Editing a minibinder against a Hyphomicrobiales transcription elongation factor

The target is a transcription elongation factor from Hyphomicrobiales: MHASLPPVMMTHKDHRRLMRTARELAEQVHPLASPLRRELDRATLHAPDQLPDDVVTLDRFVTYRLADGGRVERRALILSEDGMWPHAEVSVLTPVGLSLLGLRPGDRMPVIGSDGPMDAWVEVEGVGLRVTGGLMPVRL

The starting binder has 65 residues: SEEEKRREEREKLERYLSRAQAKLAVLKEELAQGLKYFSSEAILKAFIRMTEKWIKALEAAIAAL

The site draws on several stretches of the target. One runs from E27 and Q28, at the end of a helix, through V29, H30 and P31 to L32. The target also offers nonpolar surface at L66, P95, V96 and M118, charges at E73, R75 and E81, and a loop carrying P86 and H87. The binder is two helices joined by a loop, and at the outset it cannot be placed reliably on the target.

All structures and outcomes here are computed predictions, untested by experiment. Every edit is in the binder, and each mutant is compared with the parent sequence, meaning the best design so far.

1. R19N with L58T: predicted binding deteriorates versus the parent sequence. The first edit removes a positive charge from helix 1, and the second puts a small, polar residue in place of a leucine in helix 2. Neither design docks convincingly, so there are no contacts to explain the loss. Both edits are dropped.

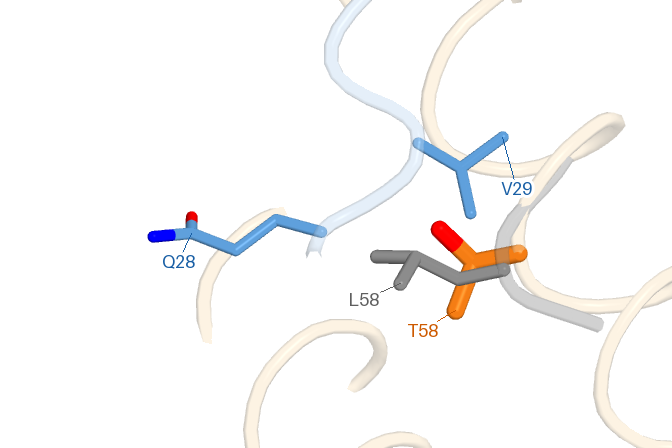
L58T near target Q28 and V29, with the old side chain in gray, the new one in orange and the target's residues in blue. The close-ups each come from a single predicted structure, whose polar contacts are dashed; a bond that most other predictions lack is treated as absent in the text.

2. Predicted affinity after K53H stands about level with that of the parent sequence. The histidine, in helix 2, hydrogen bonds to target S114, whereas the lysine version has no dependable placement. That bond evidently brings little net benefit, and the lysine stays.

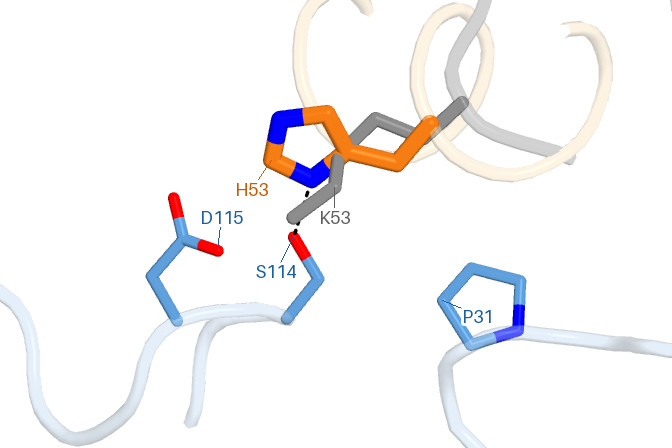
K53H with target P31, S114 and D115.

3. Relative to the parent sequence, Y37V seems to leave modelled complex formation unaffected. A large aromatic residue in the binder's loop becomes a small branched one. The binding geometry is uncertain both before and after, so we learn little about this position, and the edit is not kept.

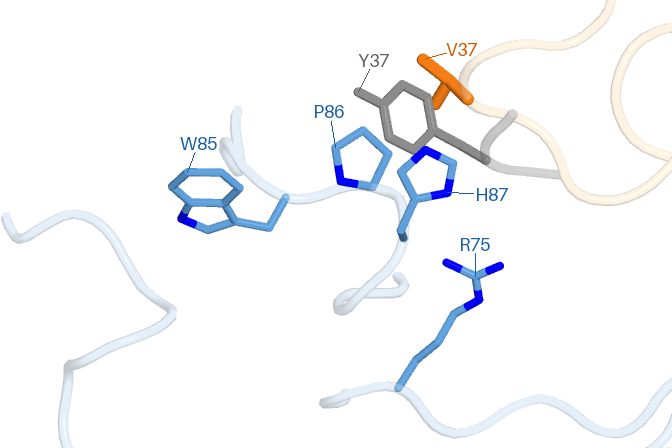
Y37V beside target R75, W85, P86 and H87.

4. W54T: computed binding falls below that of the parent sequence. Helix 2 gives up a broad indole ring for a short side chain less suited to a helix. Lost surface or lost helical stability could be responsible, but neither design sits firmly enough on the target to tell. The tryptophan remains.

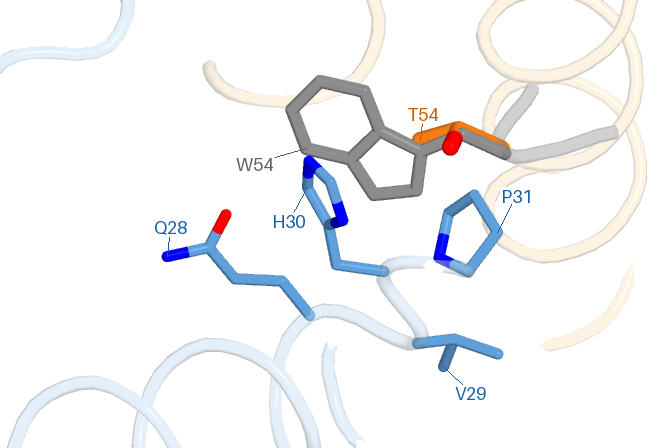
W54T alongside target Q28, V29, H30 and P31.

5. Expected affinity after A46L and K53E stands far above that of the parent sequence. With these two helix 2 edits the binder takes up a well-defined position. Its L46 rests against target P95, G113 and S114, while its E53 has no persistent partner. A plausible reading is that leucine fills space alanine cannot reach, though the charge reversal may also help and the two effects cannot be separated. Both edits enter the parent sequence.

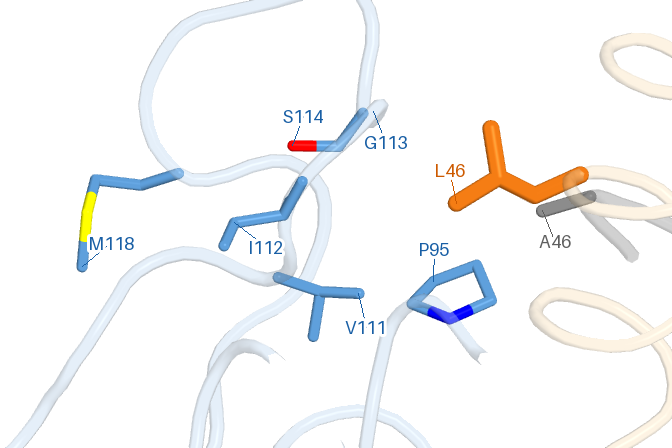
A46L among target P95, V111, G113, S114 and M118.

6. Relative to this new parent sequence, W54T is predicted to strongly disfavor complex formation. Now we can see what is removed: binder W54 lies against target V29, H30 and P31 and hydrogen bonds to the backbone of target Q28 and V29. With threonine, the binder no longer docks reliably. The indole probably serves as an anchor, supplying a flat face and a hydrogen-bond donor together. The edit is rejected.

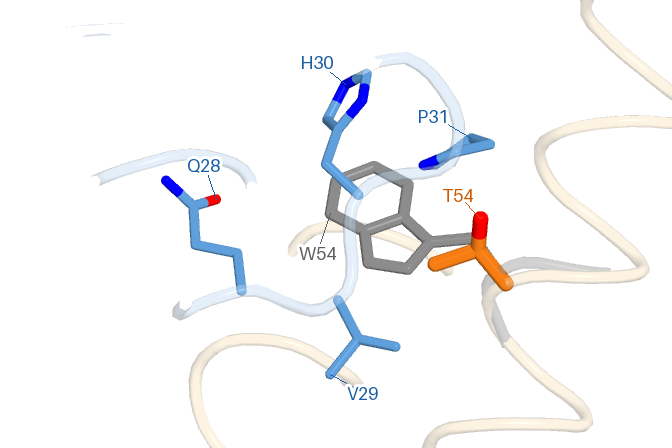
W54T laid onto the earlier design's pose, with target Q28, V29, H30 and P31.

7. Y37G with L46K: predicted binding weakens against the parent sequence. Binder Y37 makes a backbone hydrogen bond to target R75 and covers target M84, W85 and P86; glycine only grazes R75 and P86. Binder K46 meets target M118 in place of the leucine's partners. Elsewhere, binder I43 gains target L66 and A120, binder M50 gains target S114, and binder K36 loses target P86. A looser loop or a charge on a largely nonpolar patch could account for the decline, and neither edit is kept.

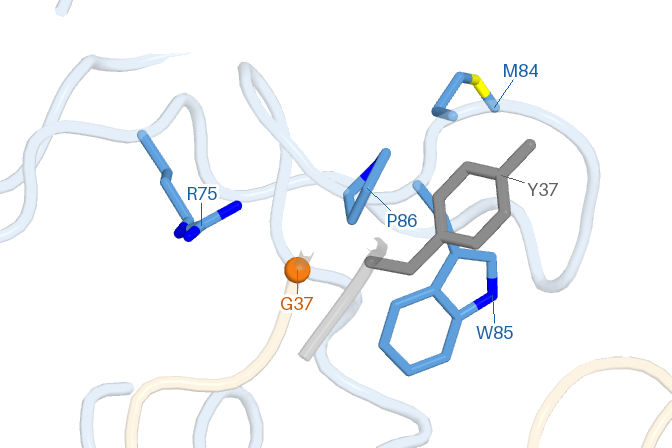
Y37G next to target R75, M84, W85 and P86.

8. Computed affinity after R49M stands far below that of the parent sequence. The arginine reaches from helix 2 to form a salt bridge with target D115. Methionine keeps much of the length but none of the charge, and the complex loses its defined arrangement. Since this is a lone edit, I infer that the charged tip matters, and R49 stays.

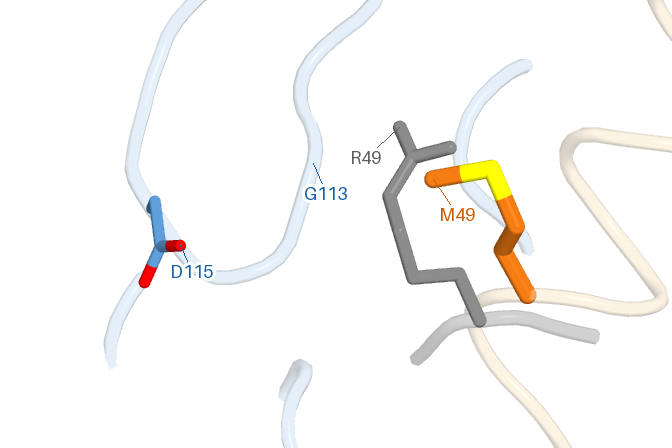
R49M with target G113 and D115.

9. Relative to the parent sequence, Y37E with W54T seems to heavily disfavor the modelled complex. The binder gives up two rings, one on target M84, W85 and P86 and the other on target V29, H30 and P31, and no trustworthy placement remains. W54T alone already causes a large loss, so this says little about the glutamate. Both edits are discarded.

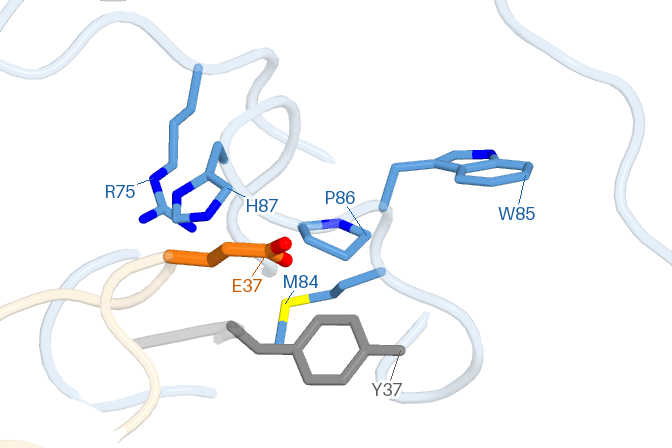
Y37E superposed on the earlier design's pose, near target R75, W85, P86 and H87.

10. K23R with R49M: expected binding deteriorates sharply versus the parent sequence. Binder K23, in helix 1, only brushes target E81, and arginine preserves its charge. R49M again removes the partner of target D115, and again the docking becomes uncertain. That edit is probably enough to explain the result, with no rescue from K23R. Neither goes forward.

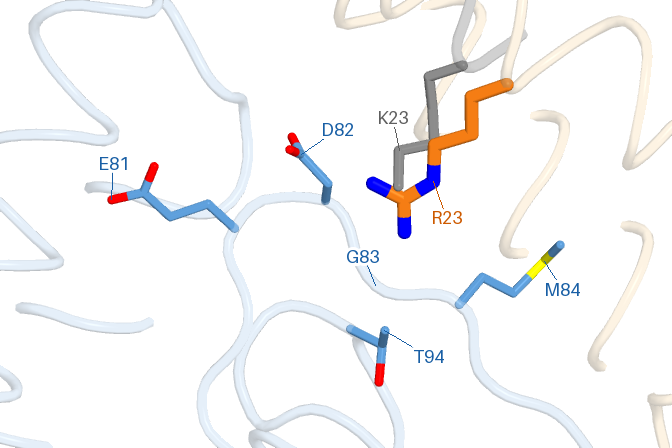
K23R near target E81, D82, M84 and T94.

11. Predicted affinity after T51V stands above that of the parent sequence. Neither residue at this helix 2 position keeps a steady contact with the target, so the interface does not explain the gain. Valine replaces a hydroxyl with a methyl in nearly the same shape, which might improve packing within the binder. V51 joins the parent sequence.

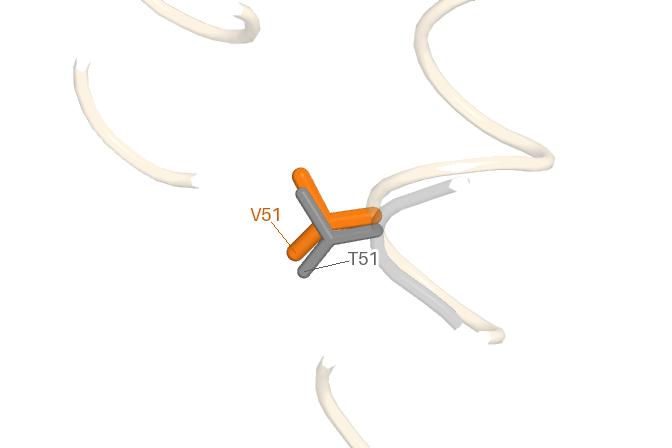
T51V, with no target residue close enough to be drawn.

12. Relative to the parent sequence, Y37Q with S39P is expected to disfavor complex formation. In the binder's loop, Q37 keeps the backbone hydrogen bond to target R75 but loses the ring's packing on target W85 and P86. Binder P39 touches target E73, as serine does, and adds target L66. Binder K36, however, loses its backbone hydrogen bond to target H87. Proline may constrain the loop unfavorably, though its effect is not isolated. The pair is set aside.

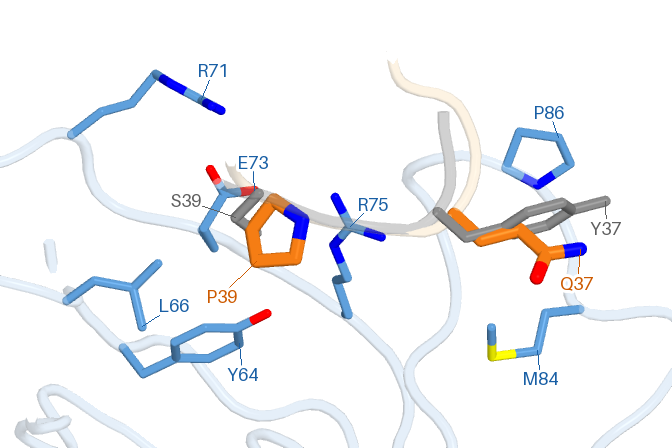
Y37Q and S39P with target L66, E73, R75 and P86.

13. Y16N with L35T: modelled binding declines from that of the parent sequence. On helix 1, Y16 hydrogen bonds to target E27 and lies across target E27 and Q28; the shorter asparagine retains only the Q28 contact. In the binder's loop, threonine gives up the leucine's glancing contact with target H87. The more visible loss is at position 16, but either edit may contribute, and both are dropped.

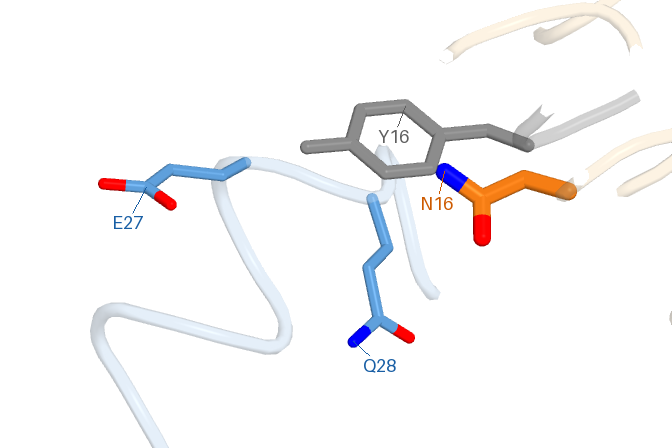
Y16N beside target E27 and Q28.

14. Expected affinity after Y37E alone stands roughly level with that of the parent sequence. Glutamate still touches target P86 but loses target W85 and the backbone hydrogen bond to target R75. Binder M50 picks up target H30 and P95, while binder Y16, K36 and F47 lose packing on target E27, P86 and L32, respectively. These changes may offset one another, and the ring at position 37 appears dispensable. With no gain, the parent sequence keeps its tyrosine.

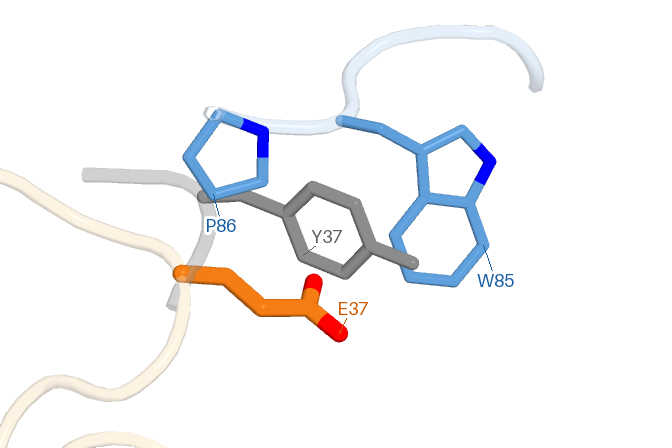
Y37E near target W85 and P86, with the old binder laid onto the new pose.

15. Relative to the parent sequence, Y37F with W54Y is computed to greatly disfavor complex formation. Both edits preserve an aromatic ring, yet the binder loses its settled position on the target. Because position 37 tolerates even glutamate, suspicion falls on W54Y. Tyrosine probably cannot both cover target V29, H30 and P31 and bond to the nearby backbone as the indole does. Neither edit is retained.

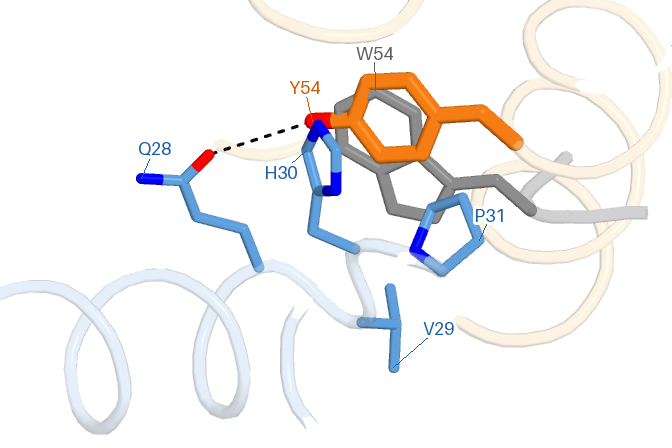
W54Y against target Q28, V29, H30 and P31.

16. R19K: predicted binding improves over the parent sequence. Both side chains are positive, and both hydrogen bond from helix 1 to target Q28, so the contacts offer no clear explanation. The slimmer lysine may simply be easier to accommodate. K19 is carried forward.

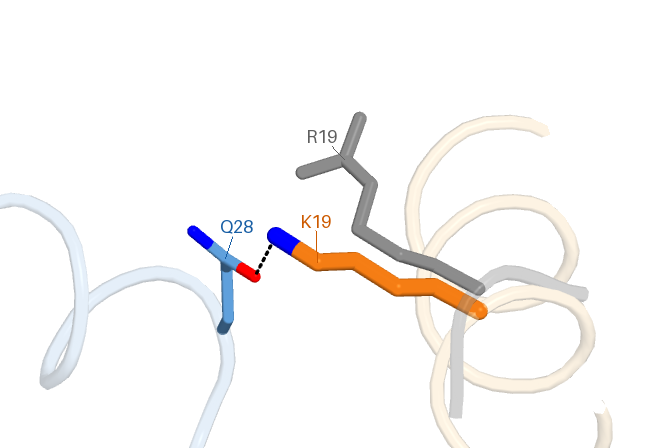
R19K with target Q28.

17. Modelled affinity after F47N and A57L stands above that of the parent sequence. Both edits are in helix 2. Binder F47 contacts target T94 and P95, and asparagine keeps only T94; binder A57 scarcely reaches target V29, whereas leucine settles on target P31. The whole binder shifts, bringing its S39, I43 and R49 against target E73, L66 and M118, respectively. In exchange, binder K19 loses its hydrogen bond to target Q28, and binder K36 and Y37 leave target P86 and W85. The gain could reflect the added leucine surface, the new seating or both. The two edits go forward together.

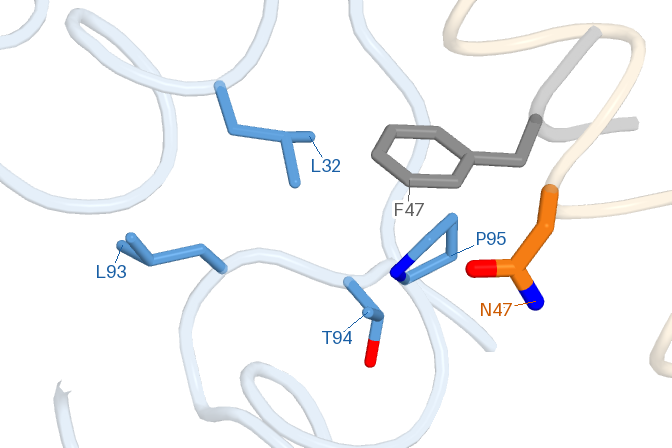
F47N among target L32, L93, T94 and P95.

18. Relative to the parent sequence, Y16R with L46F seems to disfavor the predicted complex. Binder R16 keeps the tyrosine's packing on target Q28 and adds a hydrogen bond to the backbone of target E27. Binder F46 spreads over target L66, P95, V111 and A120, where leucine touches target M118. Binder R49 moves from target M118 to a salt bridge with target D115, and binder M50 loses target P31. The new contacts do not explain a decline; perhaps the bulkier ring disturbs how helix 2 sits, though the arginine could also be responsible. Both edits are rejected.

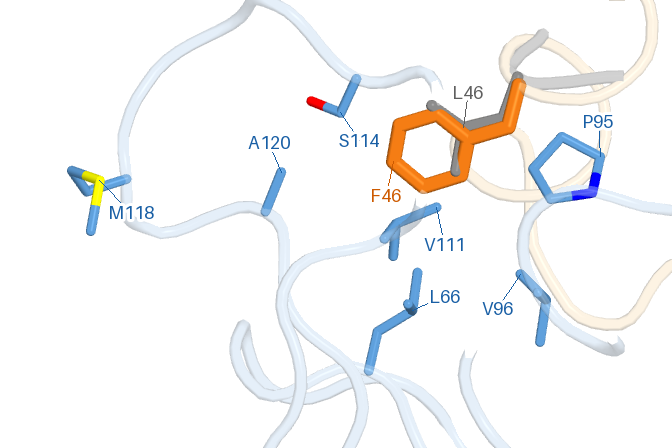
L46F surrounded by target L66, P95, V111, M118 and A120.

19. Y37E: computed binding holds about steady versus the parent sequence. Here the tyrosine has a backbone hydrogen bond to target R75 and rests on target P86 and H87; glutamate trades these for a salt bridge with target R139. Binder F38 gains target H87, while binder K12 loses its salt bridge to target E27, binder K36 its backbone bond to target H87, and binder S39 its contact with target E73. The loop appears able to exchange partners at little net cost, and the edit is not adopted.

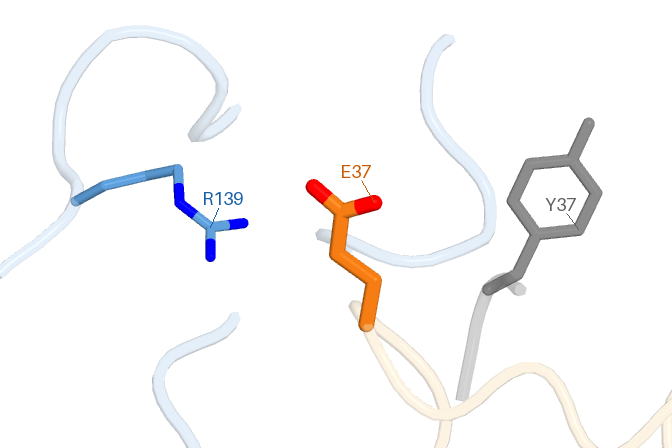
Y37E and target R139, with the old binder superposed on the new pose.

The best design overall is mutant 17, which carries R19K, A46L, F47N, T51V, K53E and A57L. It has a confidently modelled interface and is predicted to bind far better than the starting design.

Its sequence is: SEEEKRREEREKLERYLSKAQAKLAVLKEELAQGLKYFSSEAILKLNIRMVEEWIKLLEAAIAAL

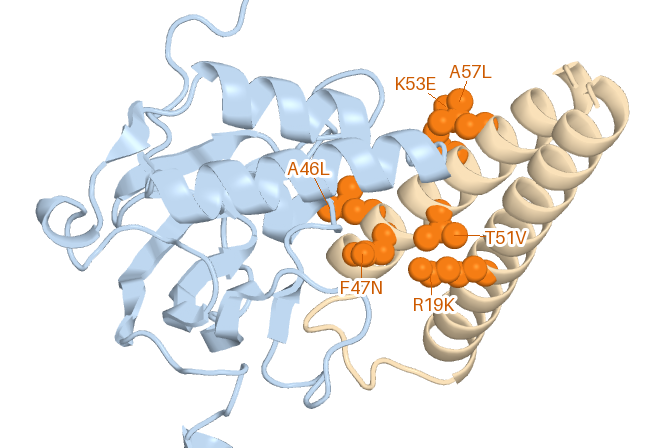
The whole final complex, with the target in pale blue, the binder in pale orange and the side chains that differ from the start as orange spheres.

The predictions favor a binder that lays a mostly nonpolar face of helix 2 across this target. The clearest preference is for tryptophan at binder position 54, covering target H30 and P31 and hydrogen bonding to the backbone of target Q28. Around it, binder M50 meets target H30, P31, L32 and P95, binder E53 and L57 touch target P31, and binder L58 touches target V29. Toward the loop, binder I43 sits on target L66 and V96, and binder N47 on target T94. Binder L46 and R49 both rest on target M118. Arginine is strongly preferred to methionine at 49, although its salt bridge to target D115 is absent from the final model. Leucines at 46 and 57, asparagine at 47 and glutamate at 53 are supported only as members of paired edits.

On helix 1 the favored contacts are more polar: binder K12 and K19 form salt bridges with target E27 and E81, and binder Y16 lies on target Q28. The binder's loop attaches partly through backbone hydrogen bonds, from K36 to target H87 and from Y37 to target R75, with its S39 against target E73. Position 37 accepts tyrosine or glutamate about equally. Lysine at 19 and valine at 51 each improve predicted binding alone, the valine without any steady target contact.

The predictions argue most strongly against shrinking binder W54 or replacing R49 with a neutral methionine. More tentatively, since these edits come in pairs, they disfavor tyrosine at 54, lysine or phenylalanine at 46, glycine at 37, proline at 39, and asparagine or arginine at 16. New contacts alone are an unreliable guide here, because a mutant can acquire them and still lose predicted affinity.